Fitting a nanobody to the surface of SsgB

A protein surface that mixes acidic and nonpolar side chains poses a double problem: a binder must cover the greasy patches without stripping water from carboxylates that it leaves unpartnered. The largely helical site considered here, on the sporulation-specific cell division protein SsgB of Saccharopolyspora erythraea, is such a surface.

The target sequence is: MRNDHVTLRSTAVFDLLAPQTPAVPVQVELRYDTRDPYAVVAAFRTGRAGWVEWVFARDLLADGLIAHAGVGDVTIRPAVDDPEVVVIELSSPSGHAVFEASAQELADFLDRTYDVVVPGNENLWVNVDDALTRLLPHDLS

The starting nanobody is: QLQLVESGGGLVQAGGSMRLSCAASRNIYLYTVGWHRQAPGKQRELVAKILRDITEYADSVKGRFTISRDNTKNTVYLQMNSLKVEDTAVYYCAASYLFRPPKYWGQGTQVTVSS

The two are predicted to dock like this:
Amino acid sequence: MRNDHVTLRSTAVFDLLAPQTPAVPVQVELRYDTRDPYAVVAAFRTGRAGWVEWVFARDLLADGLIAHAGVGDVTIRPAVDDPEVVVIELSSPSGHAVFEASAQELADFLDRTYDVVVPGNENLWVNVDDALTRLLPHDLS
Amino acid sequence: QLQLVESGGGLVQAGGSMRLSCAASRNIYLYTVGWHRQAPGKQRELVAKILRDITEYADSVKGRFTISRDNTKNTVYLQMNSLKVEDTAVYYCAASYLFRPPKYWGQGTQVTVSS
Repeated sequence: MRNDHVTLRSTAVFDLLAPQTPAVPVQVELRYDTRDPYAVVAAFRTGRAGWVEWVFARDLLADGLIAHAGVGDVTIRPAVDDPEVVVIELSSPSGHAVFEASAQELADFLDRTYDVVVPGNENLWVNVDDALTRLLPHDLS
Repeated sequence: QLQLVESGGGLVQAGGSMRLSCAASRNIYLYTVGWHRQAPGKQRELVAKILRDITEYADSVKGRFTISRDNTKNTVYLQMNSLKVEDTAVYYCAASYLFRPPKYWGQGTQVTVSS
């Protein structure tokens, strides 16, 4: 089990699409933490001081760079007429948003995560003792 | 950036087999990696390429060659079976992001098939 954990961060700008208006640039921080090696976090800047976080499977993001991927809350796909653009659709009970992002920037970020945790080796970063601790009833007293 | 180093070439008799390796300096999970070959006096041609699980082969090698990858070793392989004299060429490994045209090239490895 690997215990030399790291966090990778990258700053990006996604374009929020809206009907009949120009796209709105939104600051995004992409994060990958080896404590959760299967997931990527996108933190969207909201207003002056707020952030909204969305968690994606790392493989969902990778699949979405190639073809339409995801169901439900998150879908990711290449834009129909421009493979350098990726369309990210986010849905929740409170709303729905569509973003365009640079395929190159997303791929570069994923490459950095794959340099640290090779696809298929994610389980080497999972702490078995922590997993067993969560399954064992420590507070049965 | 991405560096590619080919190995495994050499001399082989017709009907024989050979495996080429392309070692990448970093992960290639989001890269299309392919083998191209150039015989003397001919244009370089695609032999096979792989992106994730998606493979493509030139008609002249279908059924004889198999491309594969090992992500834990950052390596792509070309297994060449039933080799013919016309397979003689310098074989180059090439890579690019996703579906883009090849951007990174190795130095090549000579494959010589004798009758």

All structures and changes in binding are computed predictions, not laboratory measurements. Numbering runs sequentially along each chain, not by an antibody scheme, and residues belong to the nanobody unless assigned to the target. Each step modifies the baseline, the best design so far.

Step 1, N to I at position 27 with R to E at position 100, is predicted to bind more loosely than the baseline. N27 in CDR1 originally hydrogen-bonds to target D115, while R100 in CDR3 pairs with target E84. The variant cannot be placed reliably, but isoleucine cannot make that hydrogen bond, and glutamate may be repelled.

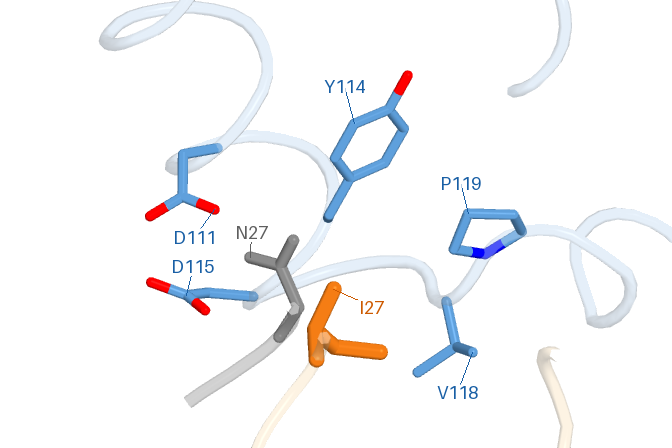
N to I at position 27, old side chain gray and new orange, with target D111, Y114 and D115 in blue. In every panel, a dashed line is a polar contact in that particular model; the text goes by what most predictions agree on, which may be fewer bonds.

Step 2, R to W at position 52 with R to K at position 100, likely gives a far worse modelled interface. Tryptophan cannot reproduce the salt bridge from R52 in CDR2 to target D63, and lysine shortens the reach of position 100. Without a dependable model, either could be responsible.

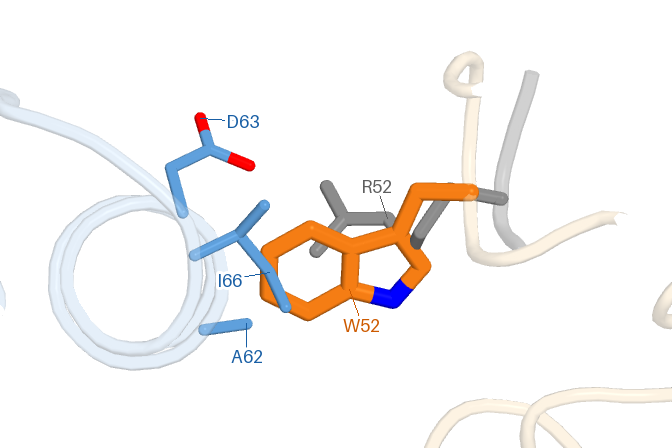
R to W at position 52, with target A62, D63 and I66.

Step 3 combines R to K at position 26, Y to W at position 29 and L to T at position 30. Predicted affinity turns out much lower. In the baseline's CDR1, Y29 rests against target Y114 and P119, and L30 against target L65, A107, L110 and Y114. The new arrangement is uncertain, but small, polar threonine plausibly covers this nonpolar patch poorly.

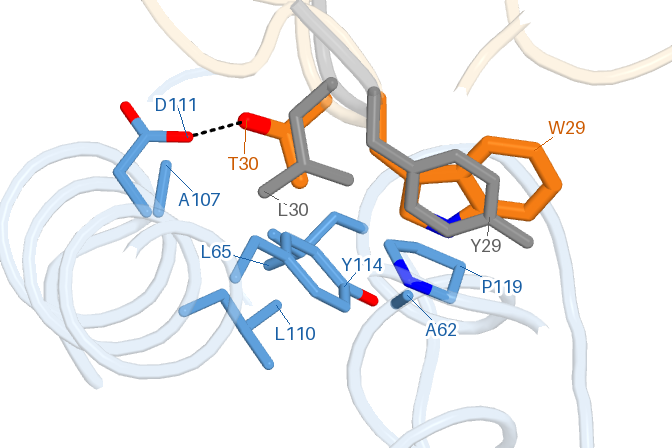
L to T at position 30 and Y to W at position 29, with target L110, Y114 and P119.

Step 4 makes Y to E at position 29, L to M at position 98 and R to Y at position 100. For binding, the set is predicted to be strongly detrimental. No trustworthy placement emerges. Glutamate may sit badly where a ring lay, although L98, which touches target L65, and the charged R100 are also gone.

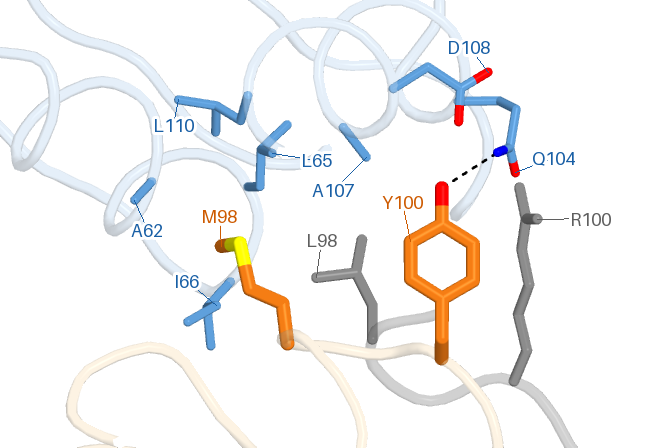
L to M at position 98 and R to Y at position 100, with target L65, I66 and Q104.

Step 5, L to F at position 30 with R to Y at position 100, is expected to bind far more loosely. Phenylalanine may crowd the leucine's niche, and tyrosine cannot form a salt bridge, but the model is too uncertain to confirm either explanation.

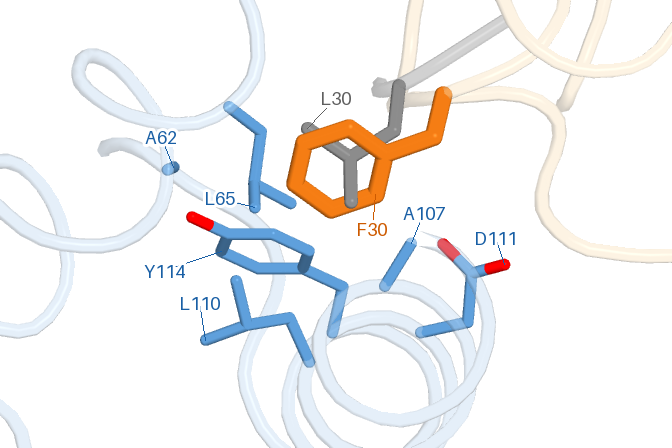
L to F at position 30, with target L65, A107, L110 and Y114.

Step 6 makes I to T at position 28, R to L at position 52 and Y to R at position 97. The predicted interface is far better. Y97 in CDR3 hydrogen-bonds to target D108 and D111; R97 forms salt bridges with both, plausibly a better match for neighboring acids. L52 gives up the bridge to target D63 but still touches target I66, while position 28 makes no lasting contact. All three substitutions enter the baseline, their contributions unseparated.

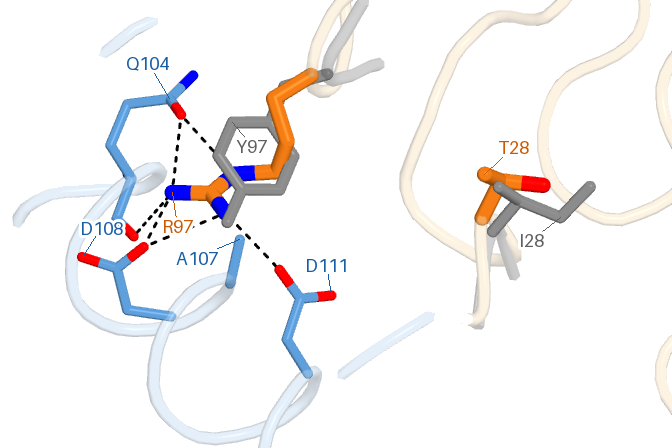
Y to R at position 97 and I to T at position 28, with target D108 and D111.

In step 7, after I to K at position 54 and K to E at position 103, predicted affinity is higher. Position 54 in CDR2 now merely grazes target I66, and position 103 has no steady partner before or after. N27 gains hydrogen bonds to target D111 and D115, so the benefit may be indirect. Both substitutions are kept.

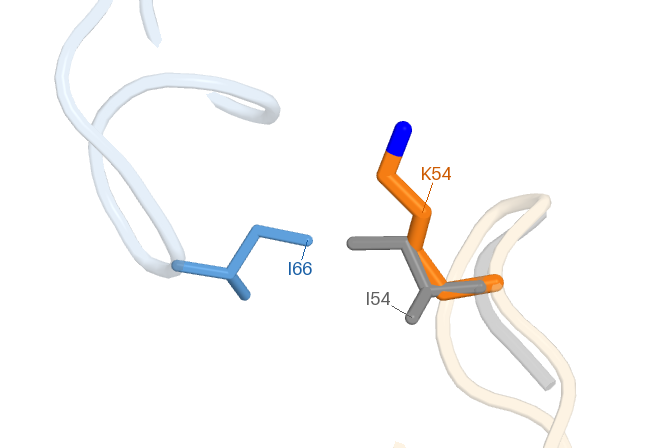
I to K at position 54, with target I66.

Step 8, L to F at position 30 with R to T at position 97, is expected to harm binding greatly. The variant has no reliable placement, but threonine cannot replace the salt bridges to target D108 and D111, and phenylalanine may again be too bulky.

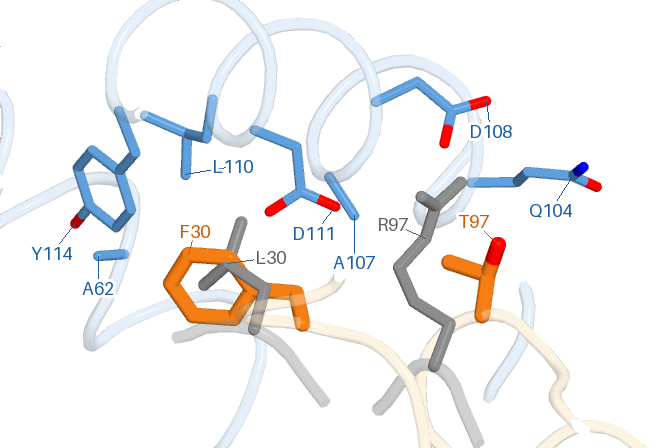
L to F at position 30 and R to T at position 97, with target D108, D111 and Y114.

Step 9, R to K at position 26 with Y to S at position 29, is predicted to loosen binding. R26 bridges target D111 and D115, whereas lysine reaches only the former. Serine keeps the tyrosine's contact with target Y114 but loses target P119. Either loss could matter.

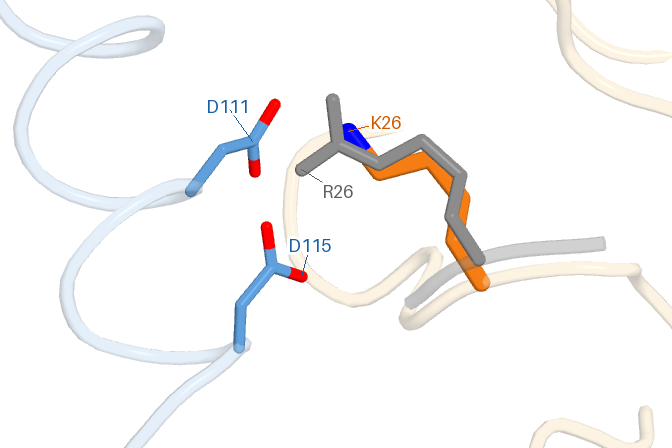
R to K at position 26, with target D111 and D115.

Step 10 makes L to R at position 52, R to F at position 97 and P to E at position 101. The computed interface is far worse. R52 recovers its bridge to target D63, but F97 only lies against target A103 and A107, and E101 finds no partner. The lost salt bridges at position 97 may outweigh the recovered one.

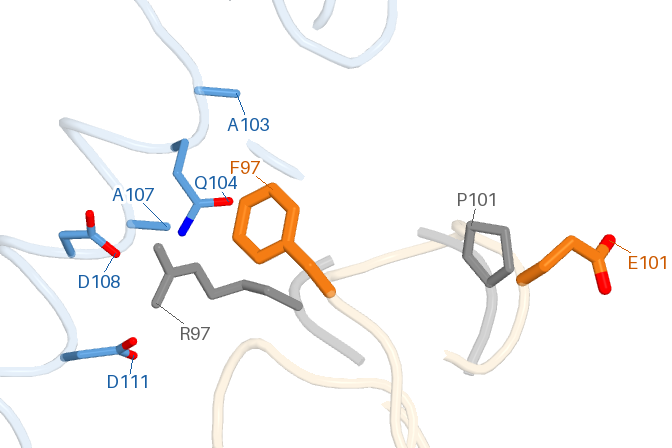
R to F at position 97 and P to E at position 101, with target A107, D108 and D111.

In step 11, following S to R at position 96 and P to D at position 101, predicted affinity rises. Neither CDR3 position holds a target contact before or after, so the cause is unclear. Elsewhere, N27 trades its hydrogen bonds for contact with target V118, and L52 reaches target A62. Both substitutions join the baseline.

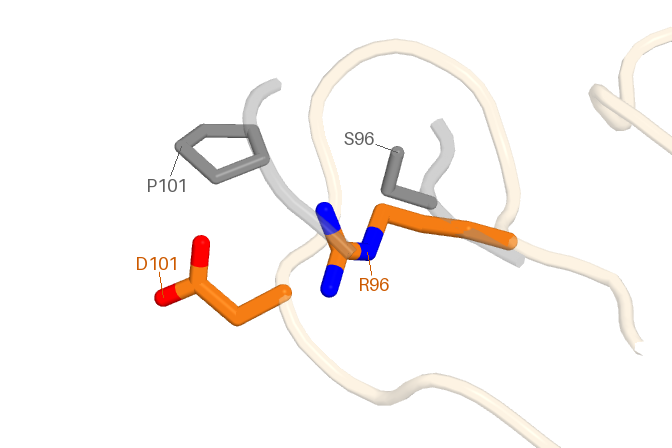
S to R at position 96 and P to D at position 101, with no target residue near enough to draw.

Step 12, Y to F at position 29 with R to K at position 97, is predicted to be strongly detrimental. F29 still meets target Y114 and P119, and K97 keeps both salt bridges, though it lies less snugly against those acids. These modest differences hardly explain so large a loss.

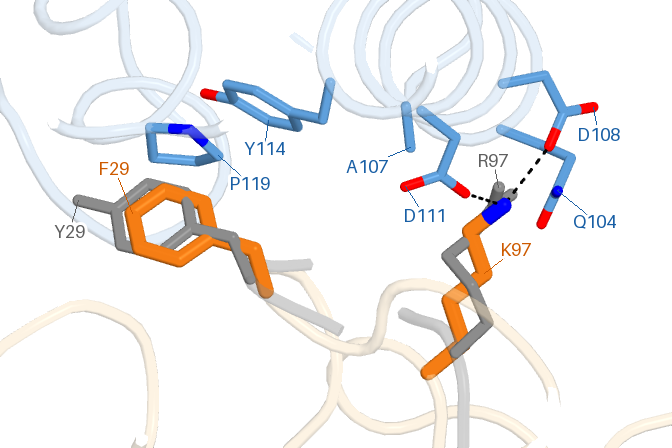
R to K at position 97 and Y to F at position 29, with target D108, D111 and Y114.

Step 13, Y to M at position 29 with K to W at position 54, is expected to bind far more loosely. Methionine retains the tyrosine's partners, and tryptophan touches target A67 as well as target I66. Neighboring contacts shift, but none clearly accounts for the result.

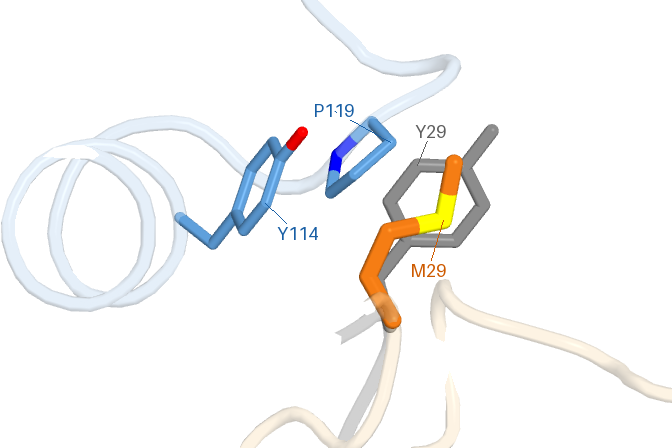
Y to M at position 29, with target Y114 and P119.

Step 14 makes L to R at position 52, R to P at position 97 and E to K at position 103. The modelled interface is much worse. R52 again pairs with target D63, but proline loses all of R97's contacts and may distort CDR3.

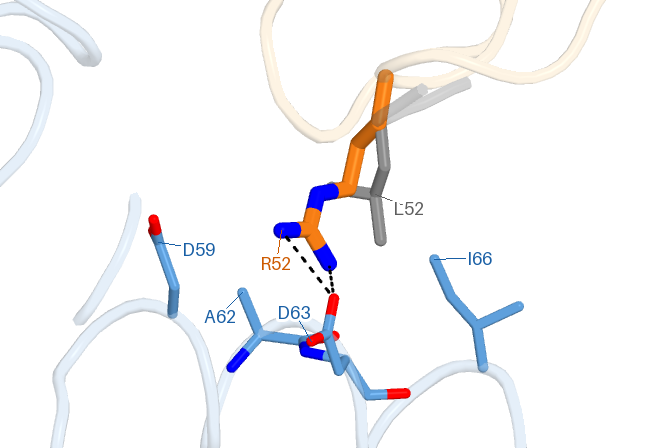
L to R at position 52, with target A62, D63 and I66.

Step 15 combines Y to F at position 29, T to I at position 32 and R to K at position 96. Predicted affinity is far lower. F29 keeps the same partners, and the other two positions make no steady contact. R97 loses target A107 and L98 loses target I66, suggesting an indirect disturbance of CDR3.

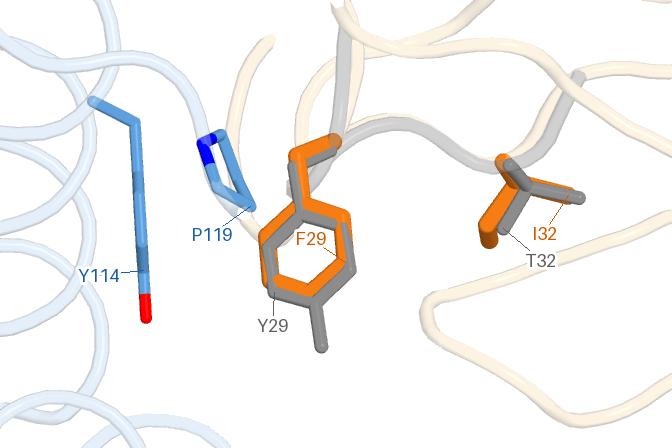
Y to F at position 29 and T to I at position 32, with target Y114 and P119.

The best design is the step 11 baseline, predicted to bind far better than the start. It carries T28, L52, K54, R96, R97, D101 and E103.

Its sequence is: QLQLVESGGGLVQAGGSMRLSCAASRNTYLYTVGWHRQAPGKQRELVAKILLDKTEYADSVKGRFTISRDNTKNTVYLQMNSLKVEDTAVYYCAARRLFRDPEYWGQGTQVTVSS

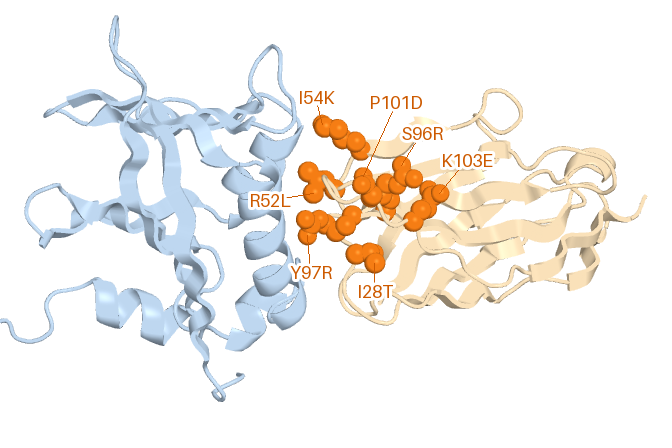
The final complex, target pale blue and nanobody pale orange, with substituted side chains as orange spheres.

The predictions favor arginines facing the target's acidic helix: R97 against target D108 and D111, R26 against target D111 and D115, and R100 against target D108. They also favor fitted nonpolar contact, with Y29 on target Y114 and P119, L30 among target A107, L110 and Y114, and F99 on target L65 and A107, while L51, L52 and L98 surround target I66.

No substitution is tested alone, so individual preferences remain inferences. Still, the predictions disfavor every set that replaces Y29, resizes L30, or removes arginine from position 26, 97 or 100, even when lysine preserves the charge.